Client: The target is the cyclophilin TM1367-like domain-containing protein from Thermoplasmata.

Target sequence: MDILCDVDGGISLKIRVREDATPTTEALLSALPFEGCASRWGDEVYFGAPFHTLLEEDARADMDVGEVAYWPDGDALALFFGKTPASIDDRPRAYSKCNVVGRMVSDPTILGAVRPGTRIRLSRL

Starting minibinder: PPPGQVSPAAARRAATDLLRAYKHDKGMKDPAEARRLAENMLDFEDDPENRRAIEEALERFLAQ

Here is the predicted structure of the unmutated complex.
């Protein structure tokens, strides 16, 4: 299932939610639509999620470019598009373990233009 | 996500896990690199207790 990510200033991305359902993907889809304020942490954009789930068995901190994950420690969704302050190589790394919910199917490098405080909205396509 | 939204225990775990992942990936620990990784986290941490937790994780890592 694909969902829409709109960032004020004319940025739109499609996110493909992982096909194997998890408590986190179910909570995400049930909460749509919602919005938050974007924050930056290196090449990661994140914003508040209006749900809470526990760490899942396949949770990890090491990410790939384009992955979207839920961060239980801060109740946030994170969009990874490059190195973060926690990276140990060229790959993204979350602050702490996250539940992966999907991937951006649009080019994620457009997120480099997102400034802190920008409104971001998730909705069904 | 910025570390200021977590507890000191969560900040300690995050820094400990980062430094262990670094050591596992490189097969050894370079004190200068470990310090730089912890400093990257500290640059985004405003809470004094969380900053101390990260610093303590680094100190323990370096002490072996």
């Amino acid at each position: 299932m694909d969902i829409l990510c709109d960032v004020d200033g004319g940025i739109s991305l499609k996110i493909r939610v992982r096909e194997d359902a998890t408590p986190t993907t179910e909570a995400l889809l049930s909460a749509l639509p919602f919005e938050g304020c974007a924050s930056r942490w290196g090449d990661e954009v994140y914003f508040g999620a209006p749900f809470h789930t526990l760490l899942e068995e396949d949770a990890r901190a090491d990410m790939d470019v384009g992955e979207v994950a839920y961060w239980p420690d801060g109740d946030a969704l994170a969009l990874f598009f490059g190195k973060t302050p926690a990276s140990i190589d060229d790959r993204p790394r979350a602050y702490s373990k996250c539940n992966v919910v999907g991937r951006m199917v649009s080019d994620p490098t457009i997120l480099g233009a997102v400034r802190p405080g920008t409104r971001i909205r998730l909705s069904r396509l | 996500p910025p570390p200021g939204q977590v507890s000191p225990a969560a900040a300690r775990r995050a820094a400990t896990d980062l430094l262990r992942a670094y050591k596992h990936d490189k097969g050894m620990k370079d004190p200068a690199e470990a310090r730089r990784l912890a400093e990257n986290m500290l640059d985004f941490e405003d809470d004094p207790e969380n900053r101390r937790a990260i610093e303590e994780a680094l100190e323990r890592f370096l002490a072996q």

Consultant: Every structure and outcome here is a computed prediction about the interface, not a measurement.

Client: The first design mutates binder phenylalanine 44 to valine and arginine 60 to glutamate. Phe44, in helix 2, rests on target Trp41 and Pro85; Arg60, in helix 3, has no lasting target contact. Could this tighten the hold?

Consultant: Yes, the predicted hold is much tighter, making this the incumbent, the design to build on. Val44 keeps the same partners, and Glu60 stays clear. Binder Leu18 and Tyr22 replace Asp25 and Leu37 against target Ile88. That greasier cover may help, but neither mutation can be credited alone.

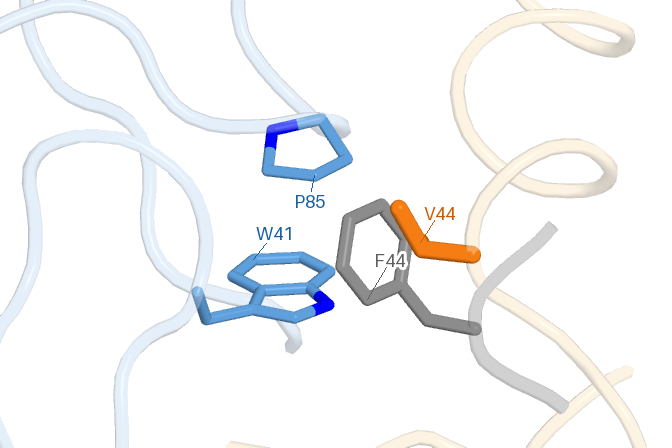
Phenylalanine 44 to valine beside target Trp41 and Pro85, with the old side chain gray, the new orange and target residues blue. Throughout, dashed lines are the polar contacts of just the one model drawn; the discussion ignores those that don't recur across predictions.

Client: Is mutating alanine 14 to valine, leucine 37 to phenylalanine and valine 44 back to phenylalanine neutral? Ala14, in helix 1, meets target Tyr95; Leu37, in helix 2, grazes target Pro85, Ser87 and Ile88; Val44 meets target Trp41 and Pro85.

Consultant: No, it's predicted to be beneficial and becomes the incumbent. The binder shifts: Phe37 covers target Ala86, Ser87 and Ile88, Phe44 lies against target Gly42 and Lys83 through Pro85, and binder Asp17 hydrogen-bonds to target Tyr95, which Val14 only brushes. Binder Val6 loses its contacts. The rings plausibly cover the target's loop better, though the credit is shared.

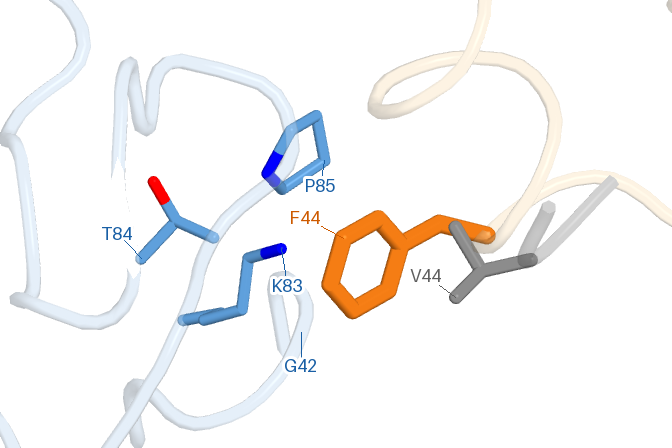
Valine 44 to phenylalanine near target Gly42, Lys83, Thr84 and Pro85, with the old binder overlaid on the new pose.

Client: Does proline 1 to tyrosine with asparagine 40 to histidine gain or lose affinity? Pro1 sits against target Glu44, Tyr46 and Trp71. Asn40, in helix 2, hydrogen-bonds to target Lys83 and the backbone of Thr84, Pro85 and Ser87.

Consultant: It loses heavily in predicted affinity and has no reliable placement. A histidine ring probably cannot reproduce the small amide's bonding geometry, although Tyr1 may also be responsible.

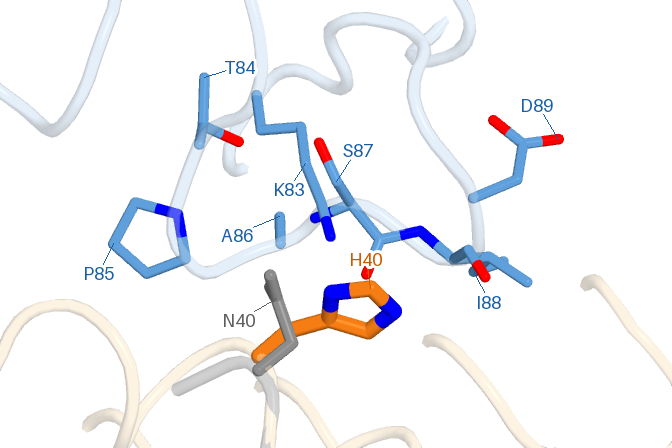
Asparagine 40 to histidine, overlaid on the earlier pose beside target Lys83 through Asp89.

Client: Could proline 1 to alanine, aspartate 17 to methionine and phenylalanine 44 to tyrosine tighten the hold? Their partners are, respectively, the target's Glu44, Tyr46 and Trp71; Tyr95; and Gly42 with Lys83 through Pro85.

Consultant: No, the modelled hold is far looser and the pose uncertain. Methionine cannot replace aspartate's hydrogen bond, alanine offers less surface, and tyrosine adds a hydroxyl to accommodate. Any of these could matter.

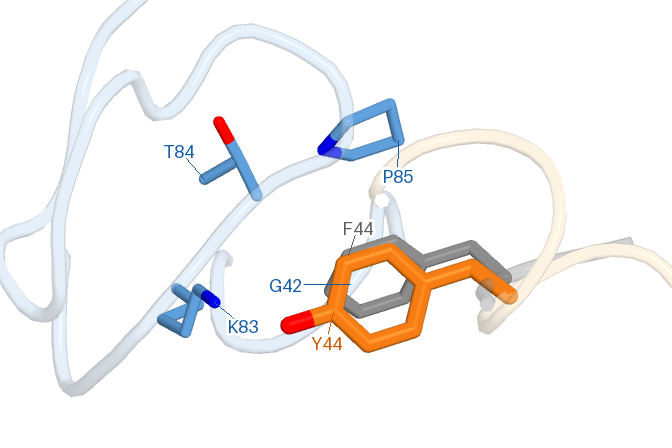
Phenylalanine 44 to tyrosine, overlaid on the earlier pose near target Gly42, Lys83, Thr84 and Pro85.

Client: Is proline 2 to alanine with tyrosine 22 to phenylalanine neutral? Pro2 touches target Trp41 and Tyr95, and Tyr22 leans on target Ile88.

Consultant: No, it's predicted to be severely detrimental, leaving no trustworthy pose. Proline stiffens the binder's opening loop and stacks well against aromatic rings, so its loss is a plausible cause. The missing hydroxyl at 22 cannot be ruled out.

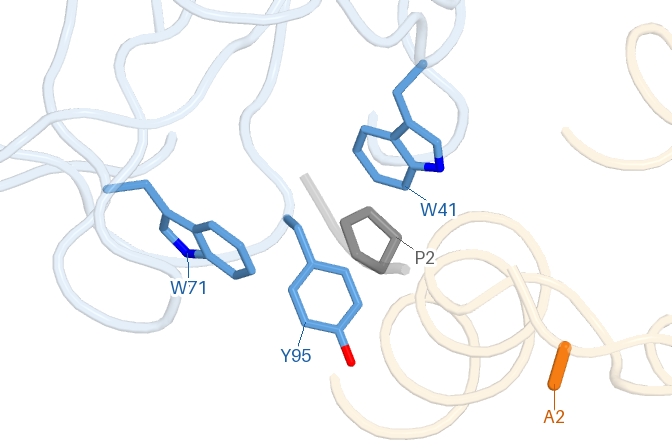
Proline 2 to alanine, overlaid on the earlier pose near target Trp41, Trp71 and Tyr95.

Client: Glycine 4, in that opening loop, has no lasting target contact. Does mutating it to aspartate gain or lose affinity?

Consultant: It gains predicted affinity and becomes the incumbent. Asp4 makes no steady contact either, and binder Leu18 loses touch with target Pro85, so contacts don't explain the gain. Replacing flexible glycine might steady the loop.

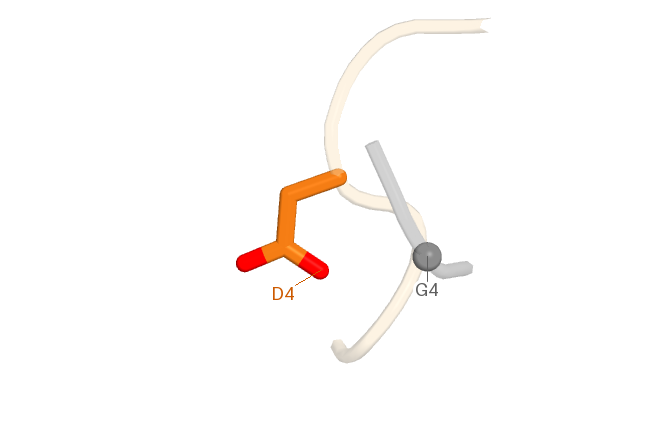
Glycine 4 to aspartate, with no target residue near enough to draw.

Client: Could arginine 13 to glutamine tighten the hold? Arg13 doesn't consistently touch the target.

Consultant: No, the predicted hold stays similar, and the incumbent stands. Gln13 also stays clear, so charge here seems to matter little.

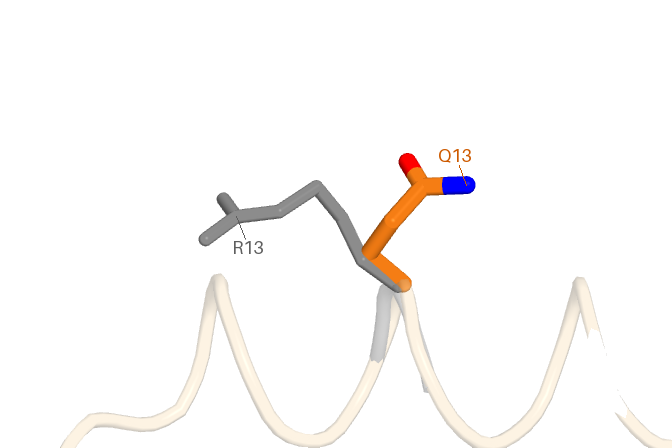
Arginine 13 to glutamine, with no target residue within drawing range.

Client: Is mutating aspartate 17 to asparagine, leucine 18 to methionine and aspartate 25 to asparagine neutral? Along helix 1, Asp17 bonds to target Tyr95, Leu18 nestles among target Trp41, Ala86 and Tyr95, and Asp25 forms a salt bridge with target Arg93.

Consultant: No, it's computed to be very detrimental, with no dependable pose. Uncharged amides cannot form salt bridges and generally accept hydrogen bonds more weakly, while methionine is floppier than leucine. Their shares of the loss are unknown.

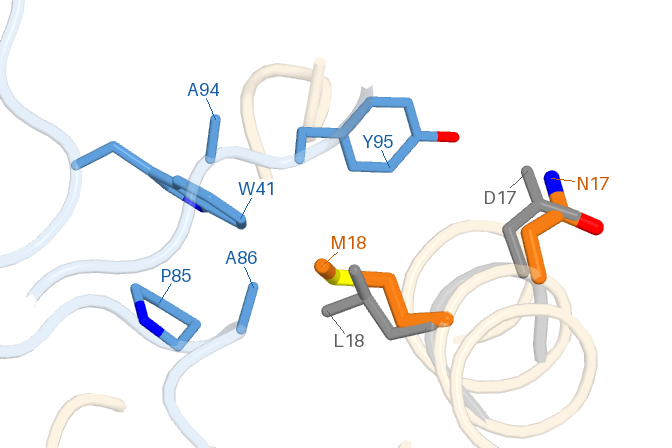
Leucine 18 to methionine and aspartate 17 to asparagine, overlaid on the earlier pose near target Trp41, Pro85, Ala86, Ala94 and Tyr95.

Client: Does phenylalanine 37 to leucine with phenylalanine 44 to tryptophan gain or lose affinity? Phe37 covers target Ala86 through Ile88; Phe44 covers target Gly42 and Lys83 through Pro85.

Consultant: Predicted affinity drops sharply, and no convincing pose emerges. Leucine may cover too little of the loop, tryptophan may crowd it, or both.

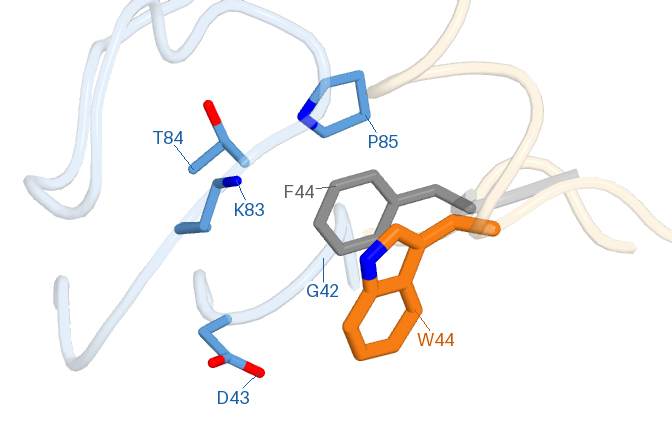
Phenylalanine 44 to tryptophan, overlaid on the earlier pose near target Gly42, Asp43 and Lys83 through Pro85.

Client: Could leucine 18 to tryptophan tighten the hold? Leu18 sits among target Trp41, Ala86 and Tyr95.

Consultant: No, the predicted hold is much looser. Trp18 keeps those partners and adds target Pro85, but binder Val14 and Asp17 lose target Tyr95, and Asp25 loses its bridge to target Arg93. The bulky ring seems to prop helix 1 away.

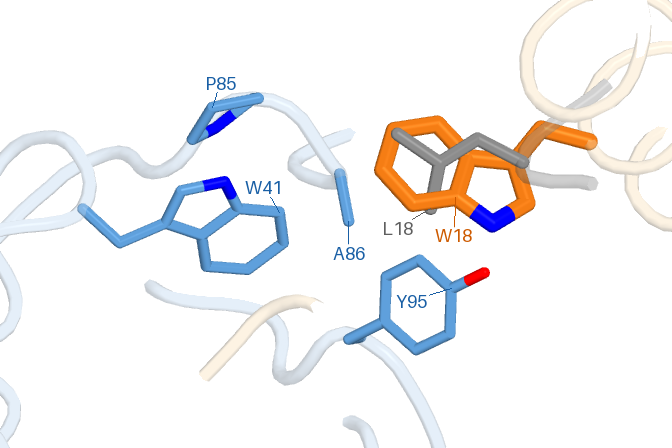
Leucine 18 to tryptophan among target Trp41, Pro85, Ala86 and Tyr95.

Client: Is mutating valine 14 to alanine, aspartate 25 to arginine and phenylalanine 37 to leucine neutral? In the incumbent, they respectively meet the target's Tyr95, Arg93, and Ala86 through Ile88.

Consultant: No, it's predicted to be highly detrimental, and the pose shifts. Arg25 bridges to target Asp62 and Asp89 but sits near the positive Arg91 and Arg93. Ala14 keeps target Tyr95, while Leu37 only skims the loop. Binder Asp17 loses its hydrogen bond, and Leu18 trades target Trp41 and Ala86 for Ile88. The new bridges apparently cannot offset the repulsion and lost contacts.

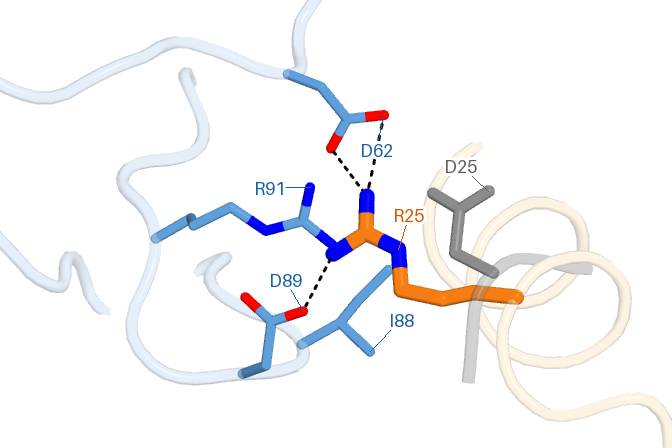
Aspartate 25 to arginine near target Asp62, Ile88, Asp89 and Arg91, with the old binder overlaid on the new pose.

Client: Does mutating proline 3 to glutamate, aspartate 17 to methionine and phenylalanine 44 to serine gain or lose affinity? Pro3 and Asp17 both engage target Tyr95; Phe44 covers target Gly42 and Lys83 through Pro85.

Consultant: It loses a great deal of predicted affinity, and its placement is unresolved. Stripping partners from target Tyr95 could hurt, as could leaving Pro85 with only a small polar serine where a ring was.

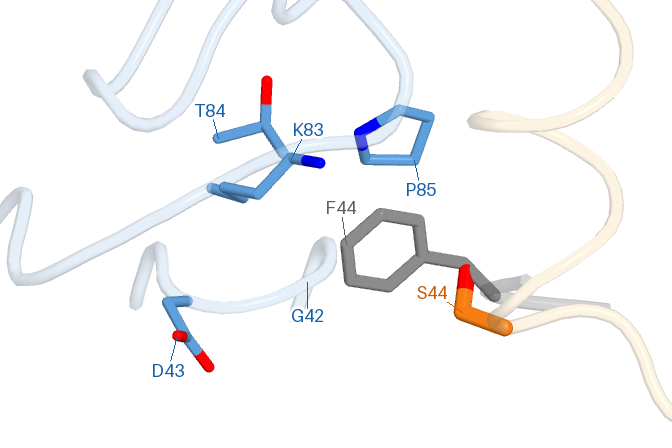
Phenylalanine 44 to serine, overlaid on the earlier pose near target Gly42, Asp43 and Lys83 through Pro85.

Client: Could proline 1 to phenylalanine with asparagine 40 to tryptophan tighten the hold? Pro1 meets target Glu44, Tyr46 and Trp71; Asn40 bonds to target Lys83 and the nearby backbone.

Consultant: No, the modelled hold is far looser, without a credible pose. Tryptophan is unlikely to preserve asparagine's bonds, but as with histidine, an aromatic residue at position 1 clouds the attribution.

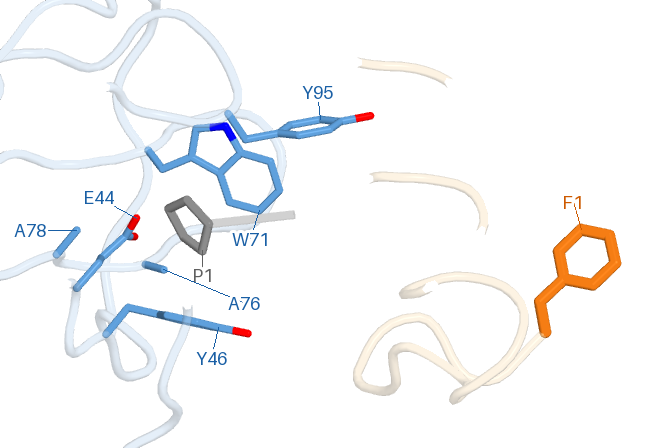
Proline 1 to phenylalanine, overlaid on the earlier pose near target Glu44, Tyr46, Trp71, Ala76, Ala78 and Tyr95.

Client: Is leucine 18 to phenylalanine neutral? Leu18's partners are target Trp41, Ala86 and Tyr95.

Consultant: No, it's predicted to be strongly detrimental. Phe18 retains them, yet binder Val14 and Asp17 again lose target Tyr95. Both aromatic replacements disturb the same neighbors, suggesting this spot lacks room for a large ring.

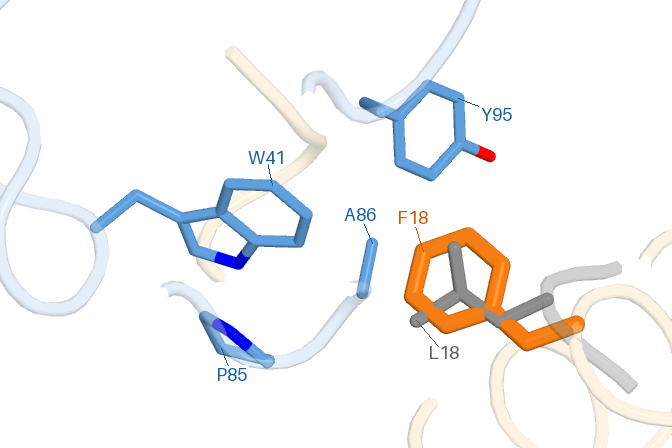
Leucine 18 to phenylalanine among target Trp41, Pro85, Ala86 and Tyr95.

Client: Does mutating proline 1 to arginine, lysine 26 to arginine and phenylalanine 44 to tryptophan gain or lose affinity? Pro1 meets target Glu44, Tyr46 and Trp71, and Phe44 meets target Gly42 and Lys83 through Pro85. Lys26 bridges to target Asp62 and touches Ile88, close to the like-charged Arg93.

Consultant: Predicted affinity falls steeply, and the pose is undetermined. Arg26 preserves the charge, so the added bulk at 1 and 44 is the likelier, though unproven, cause.

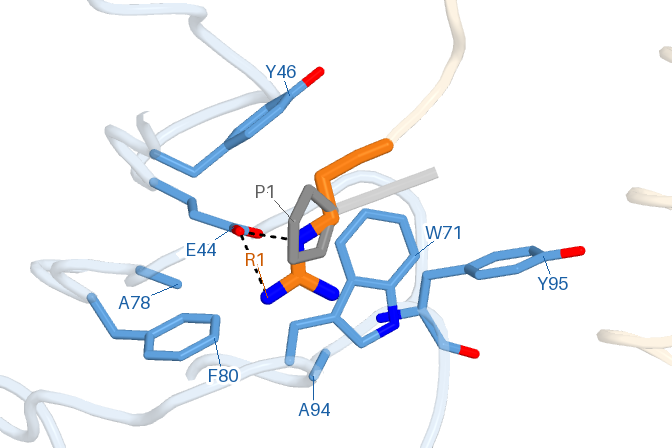
Proline 1 to arginine near target Glu44, Tyr46, Trp71, Ala78, Phe80, Ala94 and Tyr95.

Client: Could proline 1 to isoleucine with methionine 41 to leucine tighten the hold? Pro1 touches target Glu44, Tyr46 and Trp71; binder Met41 touches target Pro85.

Consultant: No, the predicted hold is looser. Ile1 keeps target Tyr46 and Trp71 but swaps Glu44 for Ala78, while Leu41 still meets target Pro85. Proline's compact ring may fit better, though Leu41 could contribute to the loss.

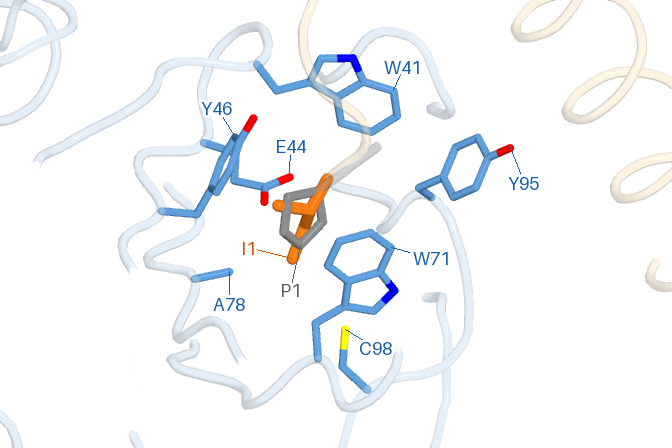
Proline 1 to isoleucine near target Trp41, Glu44, Tyr46, Trp71, Ala78, Tyr95 and Cys98.

Client: Is phenylalanine 37 to tyrosine neutral? Phe37 lies across target Ala86, Ser87 and Ile88.

Consultant: Yes, it's predicted to be neutral, so the incumbent stays. Tyr37 keeps those contacts and hydrogen-bonds to the backbone of target Ala86. That bond may merely repay the cost of taking the hydroxyl out of water.

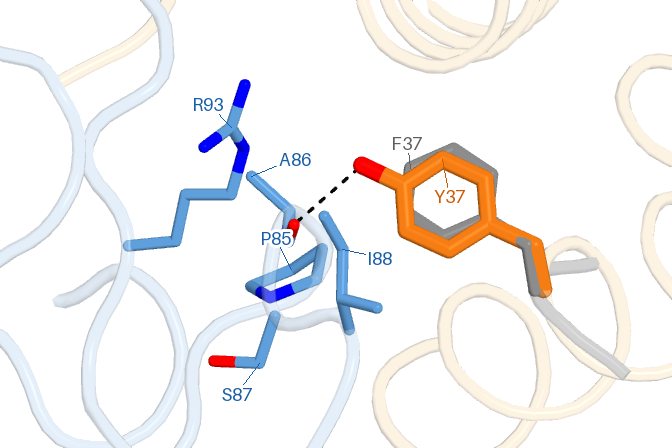
Phenylalanine 37 to tyrosine near target Pro85 through Ile88 and Arg93.

Client: Which design is best overall?

Consultant: The one carrying glycine 4 to aspartate, alanine 14 to valine, leucine 37 to phenylalanine and arginine 60 to glutamate, with Phe44 restored. It is predicted to bind far better than the start, with a confidently modelled interface.

Its sequence: PPPDQVSPAAARRVATDLLRAYKHDKGMKDPAEARRFAENMLDFEDDPENRRAIEEALEEFLAQ

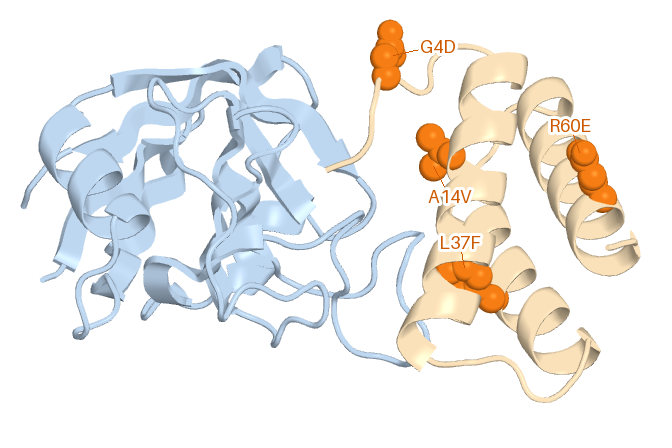
The whole final complex, with the target pale blue, the binder pale orange and side chains that differ from the start as orange spheres.

Client: What does this target want from a binder?

Consultant: The predictions favor compact, nonpolar side chains against its aromatic residues: binder prolines 1 to 3 across target Trp41, Tyr46, Trp71 and Tyr95, with Val14 and Leu18 beside Tyr95. Along the target's loop from Lys83 to Ile88, they favor phenylalanine or tyrosine at binder position 37, backbone-bonding Asn40, and Phe44 in this pose, supported by Tyr22 and Met41. Binder Asp17, Asp25 and Lys26 supply polar partners for target Tyr95, Arg93 and Asp62, respectively. Away from the contacts, aspartate is favored over glycine at 4.

The clearest thing to avoid is a large aromatic at 18. The predictions also disfavor designs that replace Pro1, Asp17 or Asn40, remove Asp25's negative charge, or put tryptophan at 44, though those mutations appear only in combinations. An added contact seems to be worth little if it dislodges its neighbors.